Side-chain swaps in a minibinder against an Enterococcus acetyltransferase

The target was the [ribosomal protein bS18]-alanine N-acetyltransferase of Enterococcus: MYYSKEELPTRQAAKKLWRICDHSYDHGSPWTEKQFDVDLAQETSHYLVLIKEGKWIGFVSYHLVLDEVEITHVVIRKECQQKGYGSQLIDQLIQRVNEQDACQVFLEVRTSNVYAQNLYERKGFNAINRRKKYYSNPQEDGIVMCLTVKEVKQ

The starting design was a 94-residue minibinder: MKVESIEDLKRVIKEAFYDGSPERMFRLLIELLEIAVEQKSPEFFFLLRAAIKIFGYRYGDESSEQFYELEEIELEVYRELFGDDEDYFIYPRP

Predicted starting complex, target first:
């Protein structure tokens, strides 16, 4: 089942999201637990969390501002990876943001993260820009990718 | 310009983006950041941070110096509103 941030247990949500990230990335979570608390409280933030039989499998998080979406996380627990959950989360995101009348979806991804880039390309994202030295720890360029959900009106 | 609510802020930003002028949007975002400081409004600031990010996506190639200037001003406003509280500095990206 996919759950929004409003459907999550308020006290535990930031910790559980942090734990998914900490166990999924080679260098641990990019955000602290408190930073998740801060983001969850923002009006513009949205979360889609995949929970099966009480197990938090993964999530996607994004901000919706005007009619544009910025993805901030796409994360699957390491032991659940490469089972199609990442693709399912992106499909669910695309459906949800379309229902929210979004026109464009943006994300940034490390140049070294070829797996994620390929996943996003299969979903219709295209690279539109390269931001030099965007990432740190380690320092690396970022690729900005964009998906058009609805045509921008002229 | 009178911007008193989040809804006023969203409306003003939307109208400026619809116009498609990066120079107007750059000047508007600076003015709105000043309003966020005057009102001591974290809510205005977080919406403006997101709007600055979208400015970079749309205009970053043609207006890269303006985009980087907006990010510098954003950081200055962050420090004015939150001081050294790093819990609100939430943009390391995966």
């Amino acid at each position: 089942m996919y759950y929004s941030k409003e459907e999550l247990p308020t006290r535990q949500a930031a910790k559980k999201l942090w734990r998914i990230c900490d166990h999924s990335y080679d260098h641990g979570s990019p955000w602290t637990e408190k930073q998740f608390d801060v983001d969850l409280a923002q009006e513009t933030s949205h979360y889609l969390v995949l929970i099966k039989e009480g197990k938090w499998i993964g999530f996607v998080s994004y901000h919706l501002v005007l009619d544009e979406v910025e993805i901030t996380h796409v994360v699957i627990r390491k032991e659940c990876q490469q089972k199609g959950y990442g693709s399912q989360l992106i499909d669910q995101l695309i459906q949800r943001v379309n229902e929210q009348d979004a026109c464009q979806v943006f994300l940034e991804v490390r140049t070294s993260n070829v797996y994620a880039q390929n996943l996003y390309e299969r979903k219709g994202f295209n690279a539109i820009n390269r931001r030099k030295k965007y990432y740190s720890n380690p320092q690396e360029d970022g690729i900005v990718m964009c998906l058009t959900v609805k045509e921008v009106k002229q | 310009m009178k911007v008193e609510s989040i809804e006023d802020l969203k409306r003003v930003i939307k109208e400026a983006f619809y116009d498609g002028s990066p120079e107007r949007m750059f000047r508007l975002l600076i003015e709105l950041l000043e309003i966020a400081v005057e009102q001591k409004s974290p809510e205005f600031f977080f919406l403006l941070r997101a709007a600055i990010k979208i400015f970079g996506y749309r205009y970053g190639d043609e207006s890269s110096e303006q985009f980087y200037e907006l990010e510098e001003i954003e950081l200055e406003v962050y420090r004015e509103l939150f001081g050294d509280d790093e819990d609100y500095f939430i943009y390391p990206r995966p």

The site combined nonpolar side chains, including V38, V65, L66 and F106, with the acidic E68, E70 and E108. Binder helix 1 lay against target L66, helix 3 crossed V65 and the acidic patch, and the C-terminal tail ran past target V38, Q35 and W31 toward Y25. All structures and binding outcomes were computed, not measured. Each variant was compared with its parent sequence, the best design up to that point.

The F67->G, Y88->H variant was examined for binding, and the prediction was parity with the parent sequence. Glycine gave up the helix 4 contact with target R131, while histidine in the tail rested on target V38 as tyrosine had. The ring at binder position 67 appeared dispensable, but neither swap was kept.

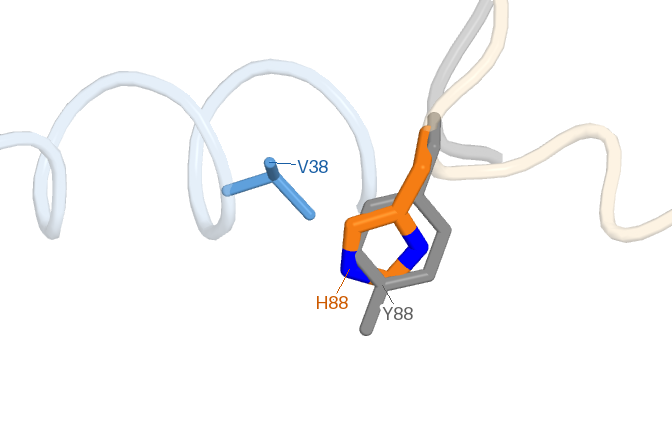
Binder Y88->H beside target V38, with the old side chain gray, the new one orange and target residues blue. Only one of the repeated predictions is pictured each time, with dashes for its possible hydrogen bonds; the text follows the consensus of the predictions, so the two can differ.

The F17->M, K53->Y variant was expected to bind as well as the parent sequence. Methionine only grazed target L66, where F17 had packed. Tyrosine gave up the lysine's salt bridges to target E70 and E108, but lay against both and hydrogen-bonded to E108, possibly an even trade. The parent sequence stayed.

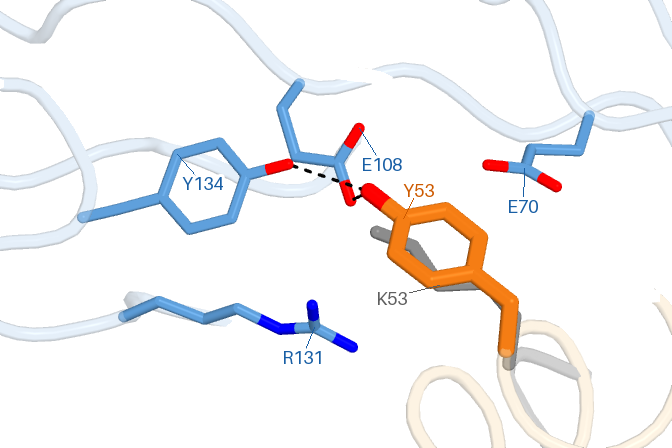
Binder K53->Y among target E70, E108, R131 and Y134.

In silico, F67->L with P94->Q left affinity about the same, and neither was retained. Leucine scarcely reached target R131. At the tip of the tail, glutamine exchanged the proline's contact with target Y25 for packing on H73 and a backbone hydrogen bond to Y135.

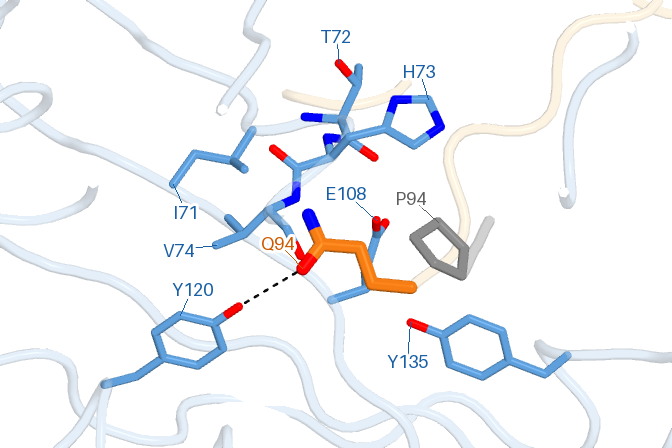
Binder P94->Q near target T72, H73 and Y135.

For F17->G, A50->L, F67->T and D87->I together, modelled binding was level with the parent sequence. Leucine extended the contact at position 50 from target V65 to E70 as well, while the other swaps gave up target L66, R131 and K34. The binder shifted its pose, and its I54 left target V65. The set was not carried forward.

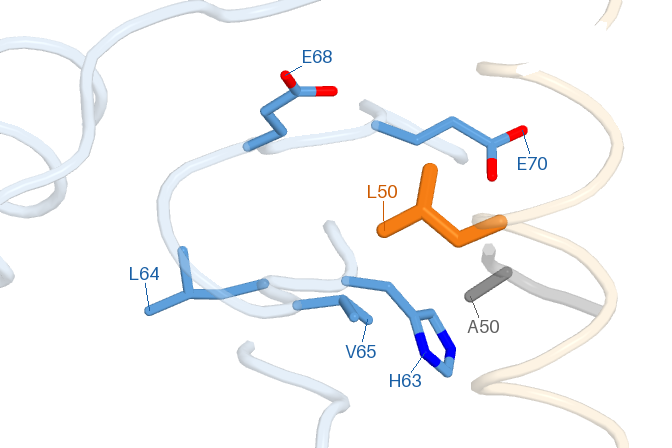
Binder A50->L near target H63, V65 and E70.

The D87->L, I90->T variant was predicted to match the parent sequence, which remained in place. Leucine lay against target K34 as aspartate had, suggesting that this contact needed no negative charge. The smaller, more polar threonine lost target Q35 and V38 and only brushed W31.

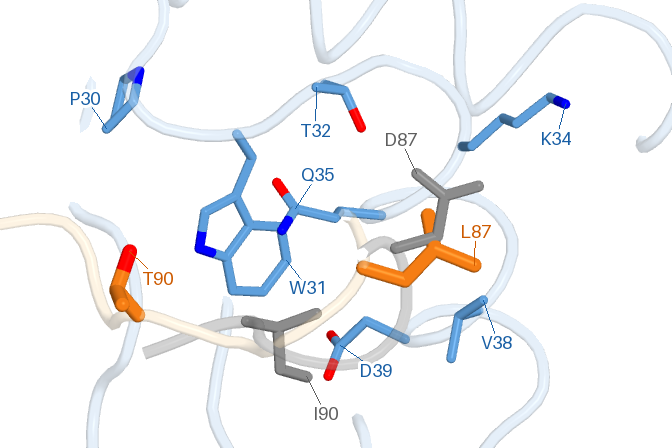
Binder I90->T and D87->L near target W31, K34, Q35 and V38.

Computed affinity was essentially unchanged by D87->Y with P92->F, and both were dropped. Neither new ring found a lasting partner, so the former contacts with target K34 and W31 disappeared and the pose moved. The contacts did not explain why these losses were tolerated.

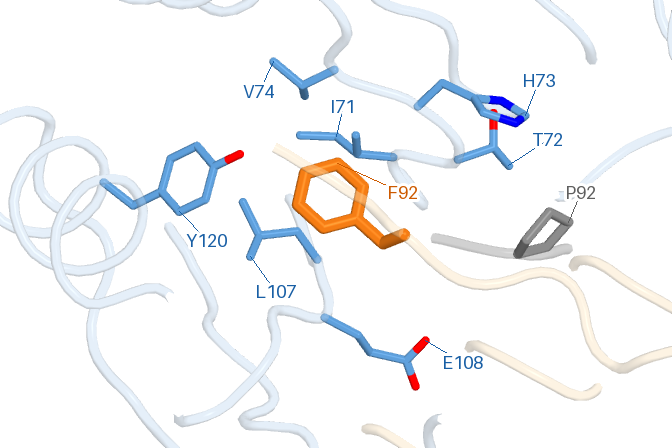
Binder P92->F near target I71, T72 and H73, with the old binder laid onto the new pose.

Binding of the D61->S, E86->S variant was calculated to be on a par with the parent sequence. These acidic loop residues had only skimmed target N129 and Q35, respectively, and the serines made no stable contact. There was probably little to lose at either side chain, and the starting design remained the parent sequence.

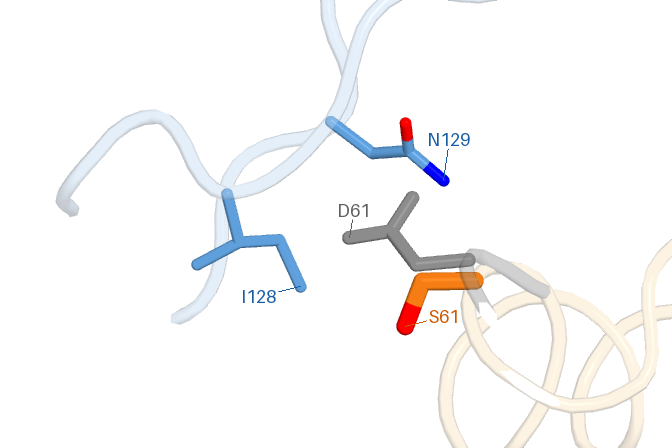
Binder D61->S beside target I128 and N129.

The D87->W, F89->S variant was expected to bind about as tightly as the parent sequence and was not adopted. Tryptophan settled on target V38 instead of K34, and position 89 lost its backbone hydrogen bond to target Q35. Binder E86 formed a salt bridge with target K34, perhaps compensating.

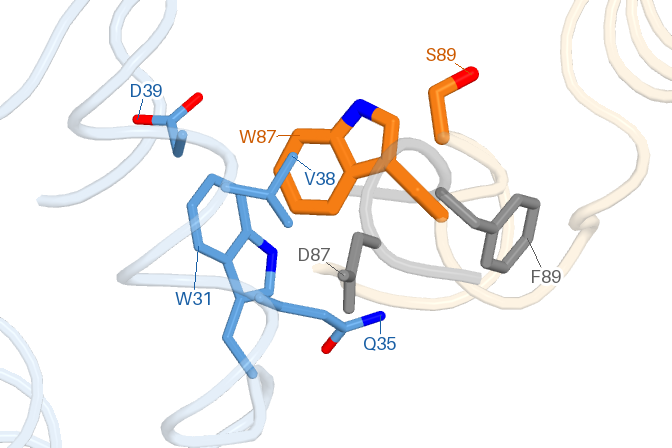
Binder D87->W and F89->S near target Q35 and V38, with the old binder laid onto the new pose.

In silico, I6->N with Y57->K lowered affinity, and the pair was discarded. Binder I6 had no regular target contact, whereas Y57 had covered target E70, F106, E108 and V144 and hydrogen-bonded to E108. The variant could not be placed reliably, leaving its contacts unknown. Loss of the broad aromatic surface was a plausible cause, although a polar residue at position 6 might also have disturbed the binder's fold.

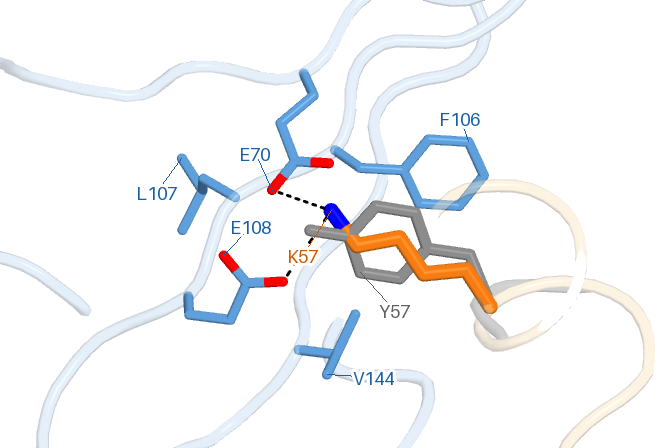
Binder Y57->K with target E70, F106, E108 and V144.

For F46->Y, I54->S, R58->I and D61->E, the binding prediction was a loss relative to the parent sequence, which was retained. Binder F46 had rested on target Q42, I54 on target V65 and E68, and R58 had formed a salt bridge with that same E68. No dependable complex emerged. Removing both nonpolar bulk and a complementary charge from helix 3 may have been responsible, but no swap was isolated.

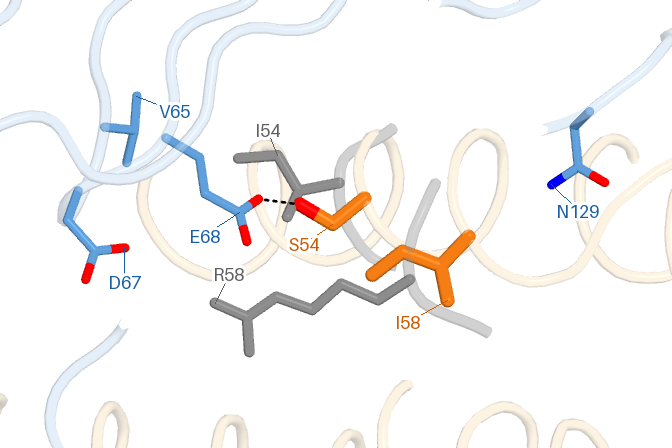
Binder R58->I and I54->S with target V65, D67 and E68.

The K53->F, D87->W, I90->S, P94->I variant was predicted to bind less tightly than the parent sequence and was set aside. Its position on the target was uncertain. Phenylalanine could not reproduce the salt bridges to target E70 and E108, and serine offered less surface for Q35 and V38. Since related changes had been tolerated in separate variants, weakening helix and tail together may have mattered.

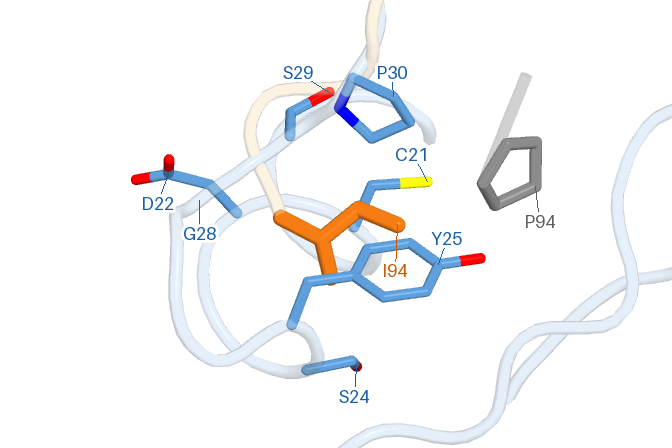
Binder P94->I near target Y25 and P30, with the variant laid onto the earlier design's pose.

In silico, I6->L with K53->Q raised affinity. Leucine made only glancing contact with target E43. The lysine had paired with target E70 and E108 but also sat near the positive R131, whereas neutral glutamine stayed against E70 and hydrogen-bonded to R131. Tyrosine and phenylalanine had also removed the charge without a gain, so any benefit here probably involved the compact polar amide too. In the tail, binder I90 gained target D39 and binder P92 gained target E70. Both swaps entered the parent sequence.

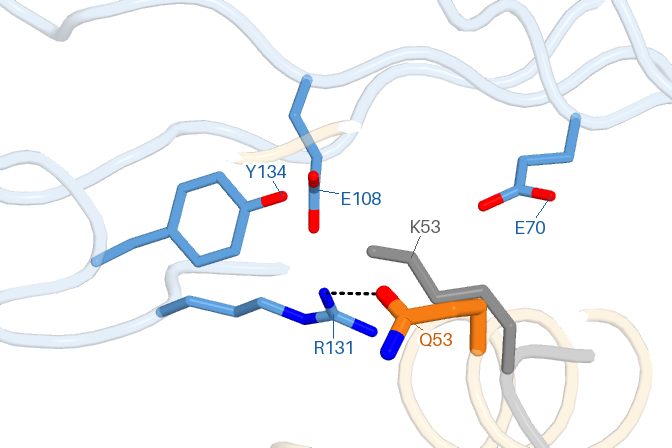
Binder K53->Q among target E70, E108, R131 and Y134.

The R93->Y, P94->A variant was examined for binding, and the prediction was a large gain over the parent sequence. Arginine had hardly engaged target Y134. Tyrosine instead nestled against target Y25, P30 and Y135 and hydrogen-bonded to R110, a setting suited to a ring with a polar tip. Alanine gave up the proline's packing on target Y135, and both new residues formed backbone-to-backbone hydrogen bonds with target T72. Replacing proline frees a backbone NH and relaxes the chain, which may have helped this pairing. The two swaps were carried forward, their contributions unseparated.

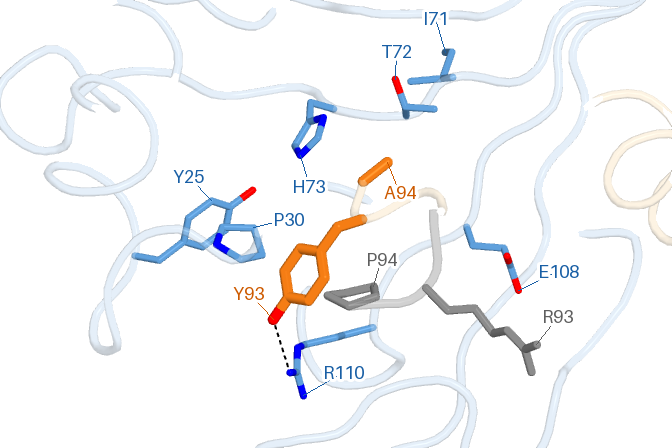
Binder R93->Y and P94->A near target Y25, P30, T72 and R110, with the old binder laid onto the new pose.

The Y91->K, P92->F variant was expected to bind far less tightly than the parent sequence and was rejected. Position 91 traded its backbone hydrogen bond to target W31 for contacts with Y134. Phenylalanine kept the proline's partners, target E70, T72 and Y134, and added W31 and Y135, while binder Y57 lost its packing on target E108. These contacts did not readily account for so large a decline.

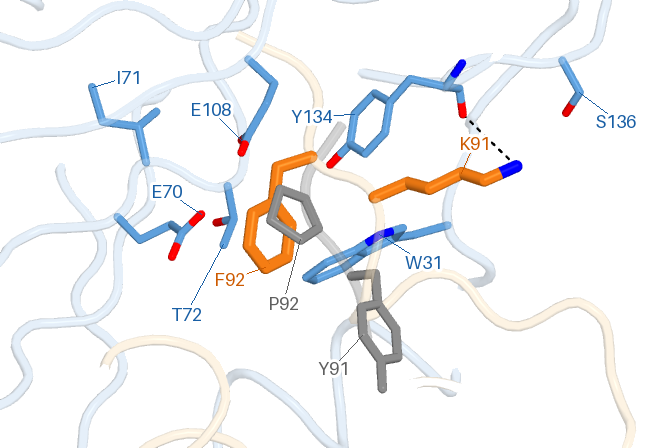
Binder P92->F and Y91->K near target W31, E70, T72 and Y134.

Computed affinity fell sharply for K14->R with Y91->K, and the parent sequence stayed. Arginine lay on target L66 as lysine had. Binder K91 kept the backbone bond to target W31 and also reached Y134, but binder I90 left target V38 and D39, and binder A94 lost its pairing with target T72. Shared by two large losses, Y91->K was the likelier cause, perhaps by unsettling the tail.

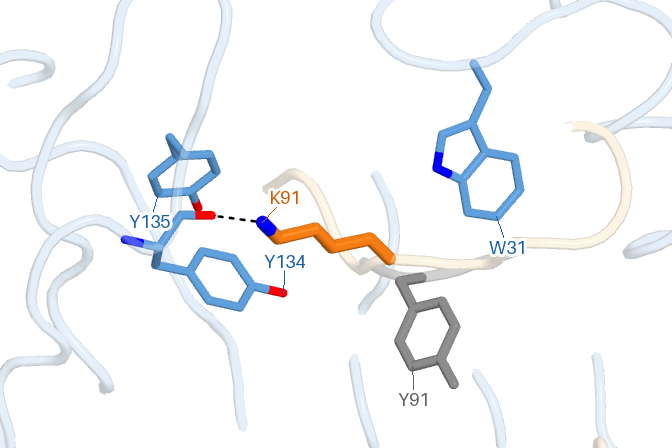
Binder Y91->K beside target W31, Y134 and Y135.

For F17->K with P92->F, modelled binding showed a large loss relative to the parent sequence, and the pair was not kept. Lysine exchanged packing on target L66 for salt bridges to D67 and E68. Phenylalanine retained the proline's contacts with target E70, T72 and Y134, so these offered no explanation. Proline's rigidity may have become important once the tail paired with target T72, which would fit the tolerance of P92->F in the starting design.

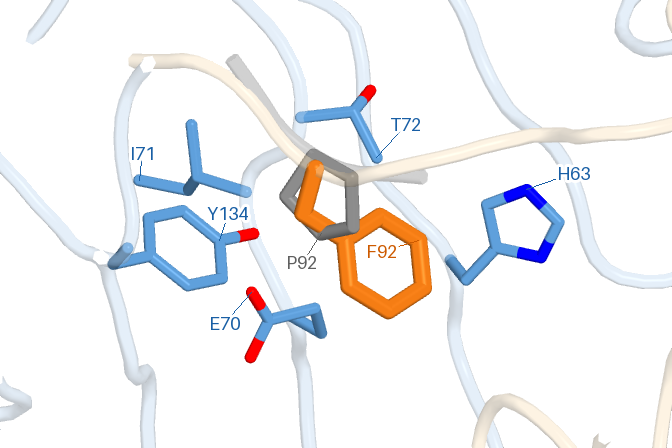
Binder P92->F near target E70, T72 and Y134.

The K14->R, F17->K, A51->M, I73->E variant was predicted to bind more tightly than the parent sequence. Arginine stayed on target L66, and K17 again bridged to the acidic target residues D67 and E68. Methionine packed against target V65, which the short alanine had scarcely reached, while binder E73 made no lasting contact. All four were kept, and none could be credited alone. The presence of K14->R and F17->K in this gain pointed further to the tail swaps as the source of the preceding losses.

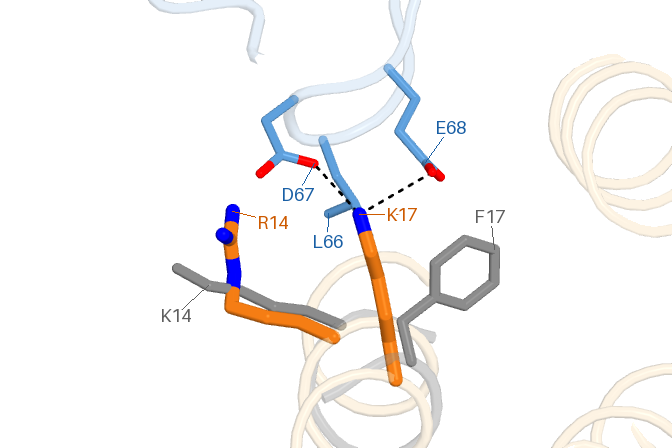
Binder F17->K and K14->R beside target L66, D67 and E68.

This variant was the best overall, with predicted binding far better than that of the starting design. It carried I6->L, K14->R, F17->K, A51->M, K53->Q, I73->E, R93->Y and P94->A: MKVESLEDLKRVIREAKYDGSPERMFRLLIELLEIAVEQKSPEFFFLLRAMIQIFGYRYGDESSEQFYELEEEELEVYRELFGDDEDYFIYPYA

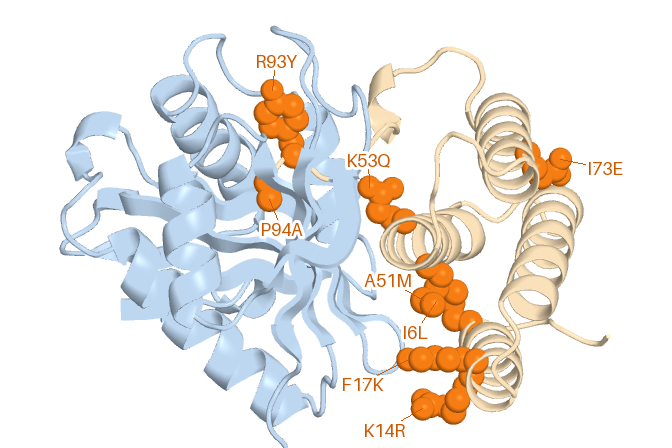
The whole final complex, with the target pale blue, the binder pale orange and side chains that differ from the start as orange spheres.

Overall, the predictions favored a binder anchored by helix 3 and the tail. On the helix, they favored aromatic Y57 over target F106 and V144, nonpolar I54 against target F106, positive R58 beside target E68, and neutral, polar Q53 where the target's acids adjoined R131. Nonpolar bulk at binder position 51 against target V65, and a positive charge at binder position 17 facing target D67 and E68, belonged to a favored combination. In the tail, the preferred arrangement was nonpolar I90, tyrosine at 91, proline at 92, tyrosine at 93 among target Y25, P30 and Y135, and alanine at 94, with the backbone paired to target T72.

Binder positions 67 and 87 accepted varied side chains in the starting design. The predictions disfavored combinations that stripped helix 3 of Y57 or of I54 and R58, or that weakened helix and tail together. Once the tail had paired with the target, they strongly disfavored variants with lysine at binder position 91 or phenylalanine at 92.